The starting design was a 93-residue minibinder that sat against a bacterial DUF4325 domain-containing protein, using its third strand, the following loop and its second helix.

Target sequence: MKFHVTIDVAADTGTRMDAEAGGPGPFIGHIVQRFRPAAFYVALDRRTMFLVIDFQGENEMGEFMAYISSRFDTYPVMTAVSDGAGFAAIAAHIRATVPGAP

Starting binder sequence: GVSIKEIQKLVKEAVEKALKRLRDDNDDDDDDDDLFFPDNVSASRDGNTITITVNYAGGTIIVELLASTDDIEDDFVKWAIDATAAIVEAYLS

Predicted complex (target, then binder):
Amino acid sequence: MKFHVTIDVAADTGTRMDAEAGGPGPFIGHIVQRFRPAAFYVALDRRTMFLVIDFQGENEMGEFMAYISSRFDTYPVMTAVSDGAGFAAIAAHIRATVPGAP
Amino acid sequence: GVSIKEIQKLVKEAVEKALKRLRDDNDDDDDDDDLFFPDNVSASRDGNTITITVNYAGGTIIVELLASTDDIEDDFVKWAIDATAAIVEAYLS
């Protein structure tokens, strides 16, 4: 299931991260390595990231939310991206063409 | 503050440094200066949007940086630079 994700980092959290070795980089790098977003946008006029993530299940999404809450001290704003008819057609096509799909 | 044009330059330089670090850490073959050269990293600008494109043997990494103004406070410039370099480095790791 694909989600549009907004992560808005509060100023005090951002200042704390900036003071650590490598700044926010290691925390952001972990997001990329573990969750492999399909898209990543960086705001230039505030500490905000926008991501598109295709979570493979509720456990991975729960891990992501726990990581953001523990390391960035915020809750990501997450919006599922699909329409009902378009999603059903895409799912049927994937099942027909992907070996081992249910 | 800092203009989007200057940020474009700073971010490109930070990404190039990150690529050089990856070559030094990942391989004892030190002729990676060709990977560091500009034809592996491009930075384009359309209004207040910067697009960083990194081409490598495995594909293309694209990071977009977004602003509503062209006068950005230094703290946010640092944030954007650090974030973009980390994203590129992580995709290549």

All structures and binding outcomes here were computed, and none was tested experimentally.

The binder's strand paired with a target strand through backbone hydrogen bonds, from E64 to target V42 and from L66 to target V42 and L44. The binder's loop passed over target L44 and D45. Along its helix, F76 lay against target D45, R46 and R47, and W79 against target P24, I28, R47 and M49. Binder A86, I87, A90 and Y91 covered the target helix running through G25, G29 and V32. This design served as the first lead.

The first mutant combined L to F at position 65 with L to I at position 66. Taken together, the substitutions appeared to disfavor binding strongly in the prediction. These strand leucines had covered target Y41, V42 and L44, but the mutant could not be placed reliably on the target. A bulkier ring or a branch near the backbone may have disturbed the pairing.

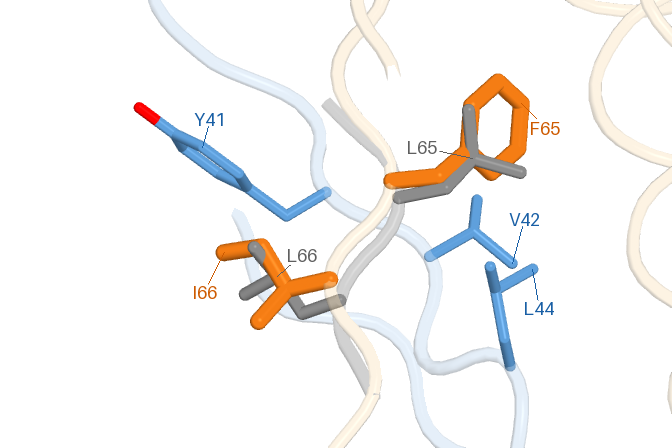
L to F at position 65 and L to I at position 66 near target Y41, V42 and L44, with old side chains gray, new ones orange and target residues blue. Only one of the repeated predictions is pictured each time, with dashes for its possible hydrogen bonds; the text goes by what most predictions agree on, which may be fewer bonds.

Predicted binding with E to N at position 64 and A to L at position 86 worsened. On the strand, N64 kept the old contacts and added a backbone hydrogen bond to target F40. On the helix, L86 still met target G25. Binder A80 and A90 gained contacts, but I87 lost target I28 and V32. The leucine may have propped the helix away, although it was not tested alone.

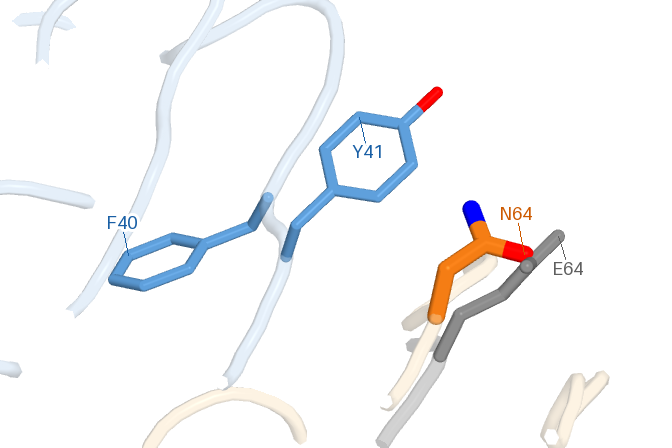
E to N at position 64, with target F40 and Y41.

The mutant with A to M at position 80 was set against the current lead, and its predicted binding was far inferior. This helix alanine had only grazed target V42, A43 and L44, and methionine left no dependable model of the complex. The space was probably too shallow for a long side chain.

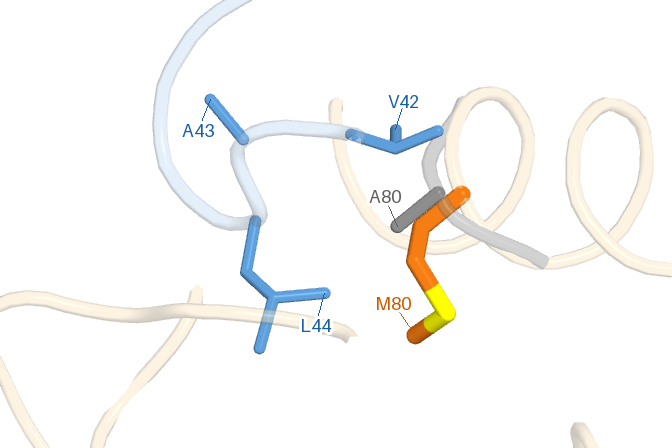
A to M at position 80, with target V42, A43 and L44.

Taken on its own, A to T at position 90 appeared to disfavor modelled binding sharply. Threonine kept the alanine's contacts with target G29 and V32 and added Q33, so no lost contact explained the drop. A branched, partly polar side chain may have fitted poorly where the two helices came close.

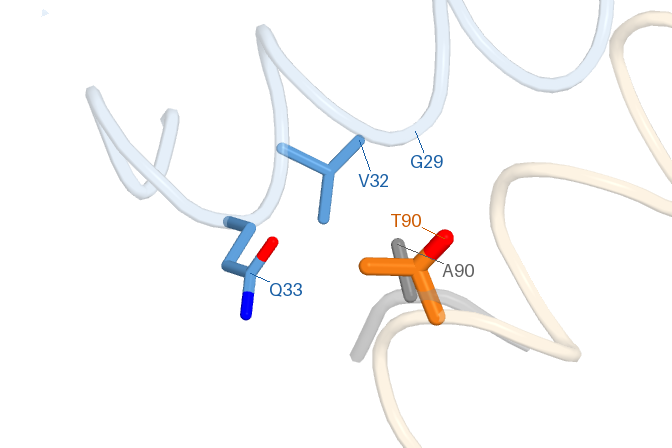
A to T at position 90, with target G29, V32 and Q33.

Computed binding with E to L at position 64 and L to Y at position 65 worsened greatly. The original strand residues had rested on target Y41, V42 and L44, whereas the mutant had no convincing bound arrangement. Both mutants with a ring at position 65 had fared this way, suggesting crowding, but each carried a second substitution.

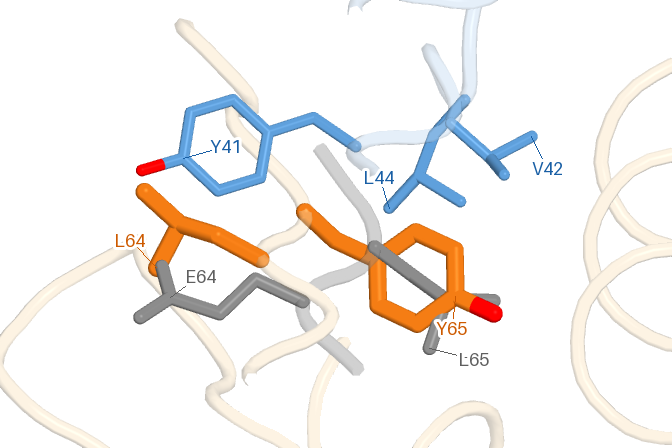
E to L at position 64 and L to Y at position 65, with target Y41, V42 and L44.

Compared with the current lead, the mutant with V to L at position 63 had inferior predicted binding. The valine had brushed target F40 and V42, and leucine brushed F40 and Y41. Such faint contacts explained little, though valine generally suits a strand better.

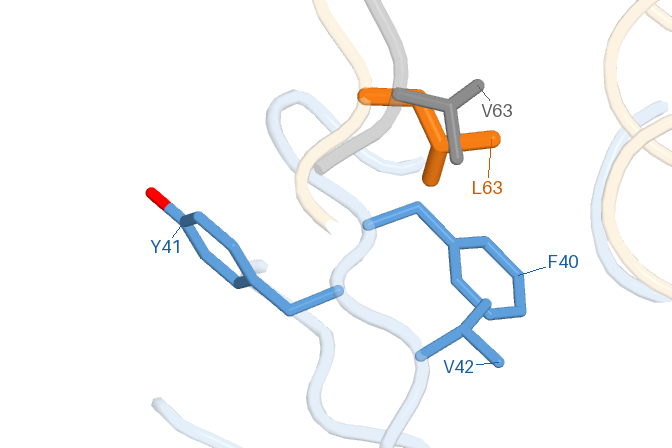
V to L at position 63, with target F40, Y41 and V42.

As a pair, L to K at position 66 and S to G at position 68 appeared to disfavor binding in the model. K66 preserved the strand's backbone hydrogen bonds but lost the packing on target Y41. In the loop, G68 kept a backbone hydrogen bond to target D45 but lacked the one made by the serine side chain. Either loss, or a more flexible loop, could have contributed.

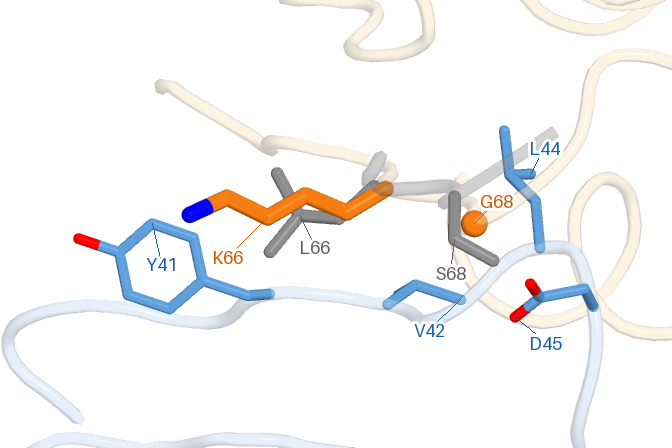
L to K at position 66 and S to G at position 68, with target Y41, V42, L44 and D45.

Predicted binding with F to W at position 76 fell steeply. Both rings lay against target D45, R46 and R47, so the contacts did not account for the difference. This site on the binder's helix may have had room only for the smaller ring.

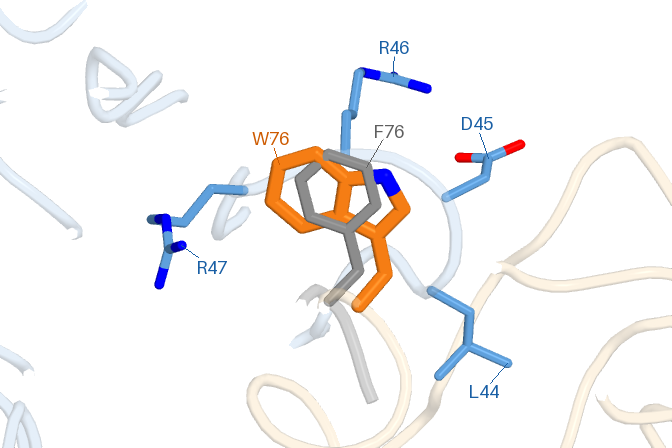
F to W at position 76, with target L44, D45, R46 and R47.

The mutant with S to R at position 68 and A to G at position 90 was set against the current lead, and its predicted binding was superior. R68 retained the backbone hydrogen bond to target D45 and replaced serine's side-chain hydrogen bond with a salt bridge, despite lying near the positive target R46. G90 gave up packing on target G29 and V32 and made a backbone hydrogen bond to target R36. Binder Y91 also bonded to R36 through its backbone, and S93 reached target Q33.

Charge pairing in the loop and a closer approach of the helix end were both plausible causes, and neither was isolated. Both substitutions were carried forward in the new lead.

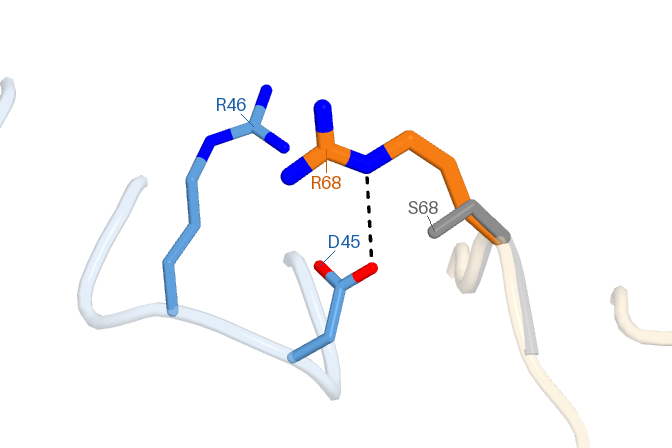
S to R at position 68, with target D45 and R46.

Taken alone, L to V at position 66 appeared to be neutral for predicted binding. Valine lost the packing on target Y41 but kept the backbone hydrogen bonds to V42 and L44, while binder L65 picked up target V42. The strand pairing seemed to matter more here than reaching Y41. The lead retained L66.

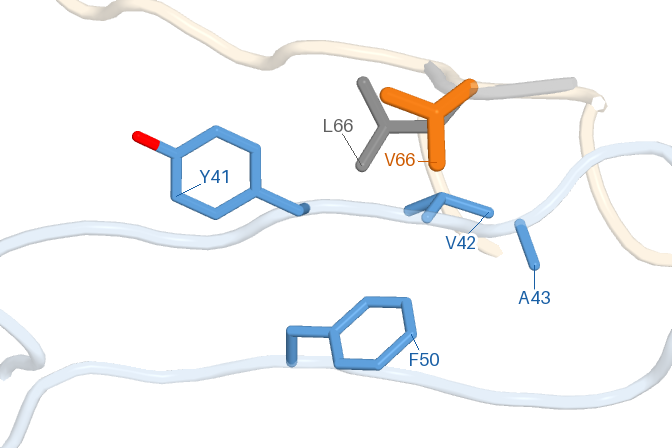
L to V at position 66, with target Y41, V42, A43 and F50.

Modelled binding with A to F at position 83 and G to M at position 90 worsened severely. A83 had sat on target V42, and G90 had bonded to target R36. With both helix positions enlarged, no reliable complex emerged, probably because one or both side chains held the helix off the surface.

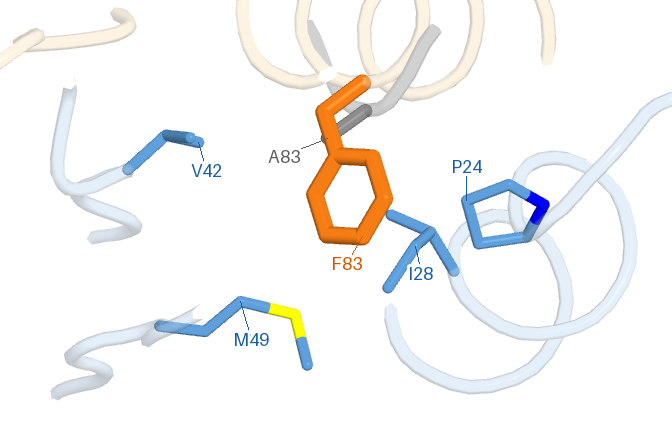
A to F at position 83, with target P24, I28, V42 and M49.

Against the current lead, the mutant with A to R at position 67 showed far inferior predicted binding. Arginine still touched target L44, as alanine had, but the neighboring binder R68 lost its backbone hydrogen bond to target D45. A long, charged side chain beside that hydrophobic leucine may have displaced the loop.

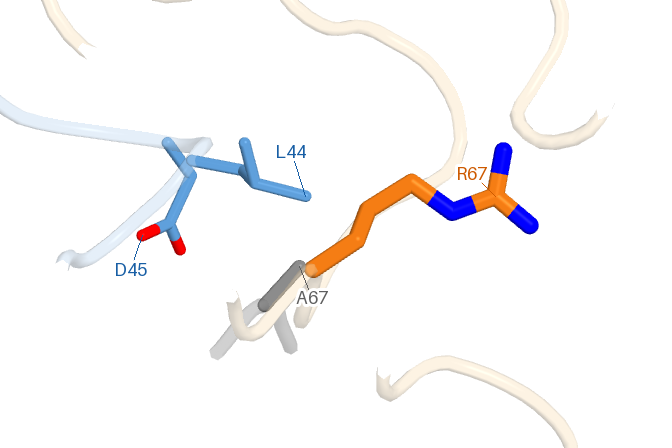
A to R at position 67, with target L44 and D45.

By itself, I to H at position 72 appeared to disfavor computed binding. Histidine kept this loop position's contacts with target L44 and D45. Binder R68 now rested against D45 but again lost its backbone hydrogen bond to it. The polar ring probably supported the loop less well than isoleucine.

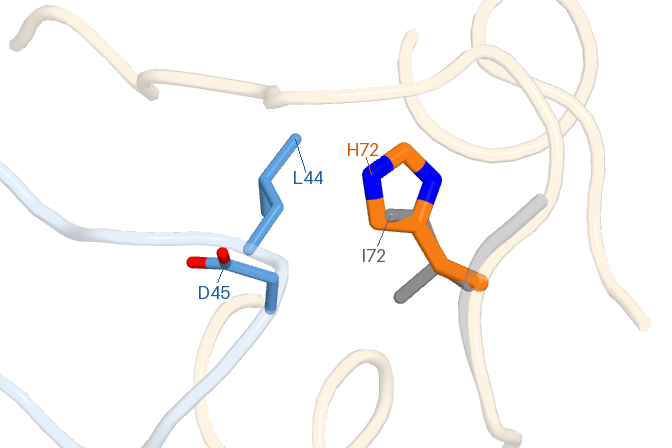
I to H at position 72, with target L44 and D45.

Predicted binding with W to H at position 79 worsened substantially. In the lead, this helix tryptophan had spanned target V9, P24, R47 and M49, whereas histidine only skimmed P24 and R47. Binder D82 also lost target P24, although L65 gained target V42. The smaller, more polar ring evidently left a largely hydrophobic pocket underfilled.

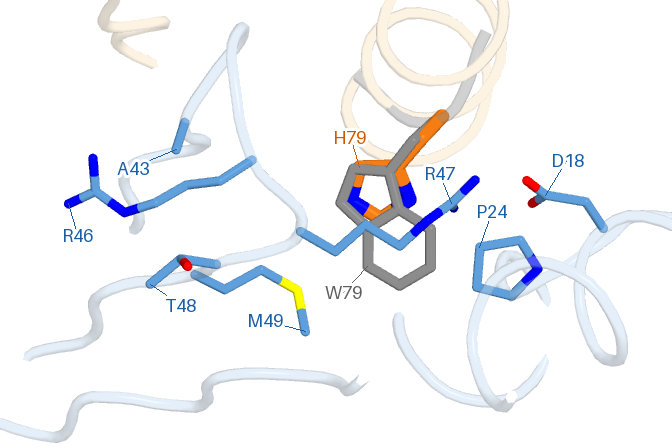
W to H at position 79, with target D18, P24, A43, R46, R47, T48 and M49.

The mutant with E to Y at position 64 was compared with the current lead, and its predicted binding proved superior. Tyrosine kept the packing on target Y41 and the backbone hydrogen bond to V42, and added one to F40. Binder F76 gained target L44 and W79 gained target I28 and V42, while D82 lost target P24.

The earlier N64 mutant had also bonded to F40, so that bond did not guarantee a gain. Tyrosine's preference for strands and its broad ring beside Y41 may have helped. Y64 was carried forward in the new lead.

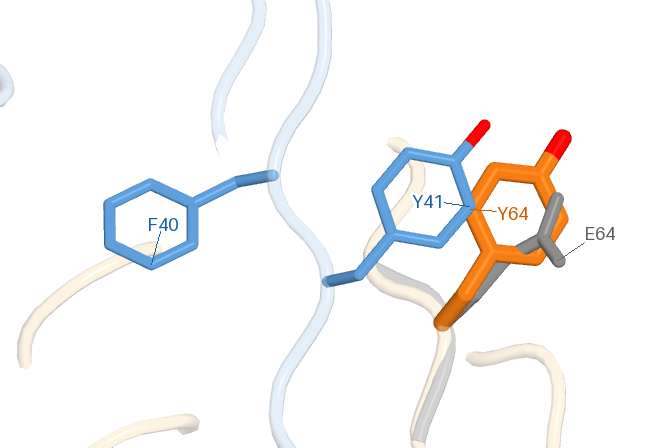
E to Y at position 64, with target F40 and Y41.

Taken on its own, Y to V at position 91 appeared to favor binding in the prediction. Near the helix end, valine gave up tyrosine's packing and hydrogen bond with target P37, kept V32 and the backbone bond to R36, and reached F40. Elsewhere, binder V63, I72 and W79 gained target F40, D45 and V9, respectively, while F76 lost target L44 and I87 lost target I28. A compact hydrophobic side chain may have settled more easily between V32 and F40. This mutant became the current lead.

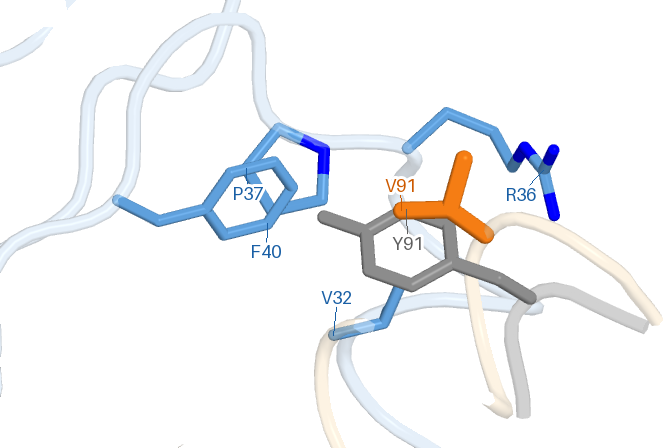
Y to V at position 91, with target V32, R36, P37 and F40.

Computed binding with I to R at position 50 and A to E at position 80 dropped sharply. I50, on the binder's second strand, had lightly touched target L44, and A80 had grazed target V42, A43 and L44. The mutant yielded no trustworthy complex. Burying charge near this hydrophobic patch was a likely cause, and crowding at position 80 would also fit the earlier methionine result.

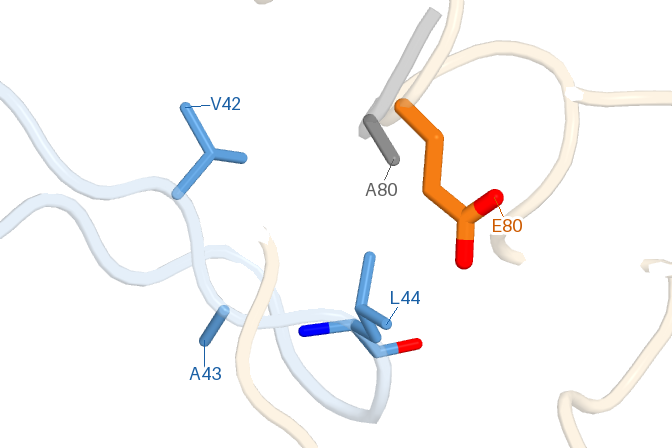
A to E at position 80, with target V42, A43 and L44.

The best design overall carried Y64, R68, G90 and V91. Its predicted binding was far better than that of the start, and its interface was modelled with confidence. That model also showed salt bridges from binder D75 to target R47 and from binder K78 to target D18.

Final binder sequence: GVSIKEIQKLVKEAVEKALKRLRDDNDDDDDDDDLFFPDNVSASRDGNTITITVNYAGGTIIVYLLARTDDIEDDFVKWAIDATAAIVEGVLS

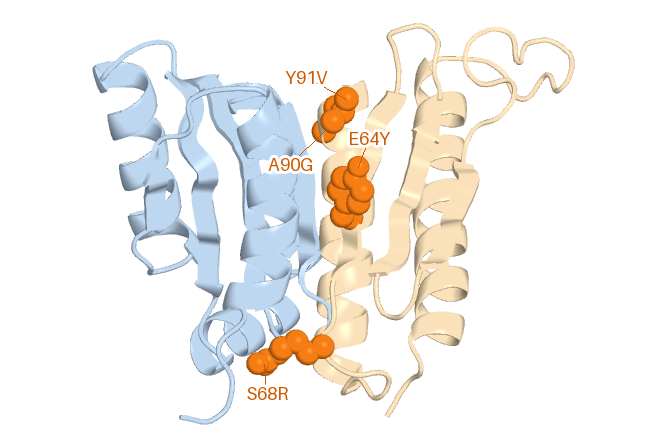
The whole final complex, with the target pale blue, the binder pale orange and the side chains that differ from the start as orange spheres.

For this target, the predictions favored a binder strand paired with target F40, V42 and L44, with valine at binder position 63, tyrosine at 64, leucine at 65, and leucine or valine at 66. In the loop, they favored a small residue at 67 and a hydrophobic one at 72, keeping the backbone of 68 bonded to target D45. Arginine at 68 and glycine at 90 were favored as a pair. The helix did best with phenylalanine at 76, tryptophan filling the pocket at 79, alanines at 80, 83 and 86, and a compact hydrophobic residue at 91 against target V32 and F40.

The predictions argued against enlarging positions 67, 76, 80 or 90 and against shrinking 79. On the less certain evidence of paired substitutions, they also disfavored a ring at 65, bulk at 83 or 86, and buried charge near target V42 and L44.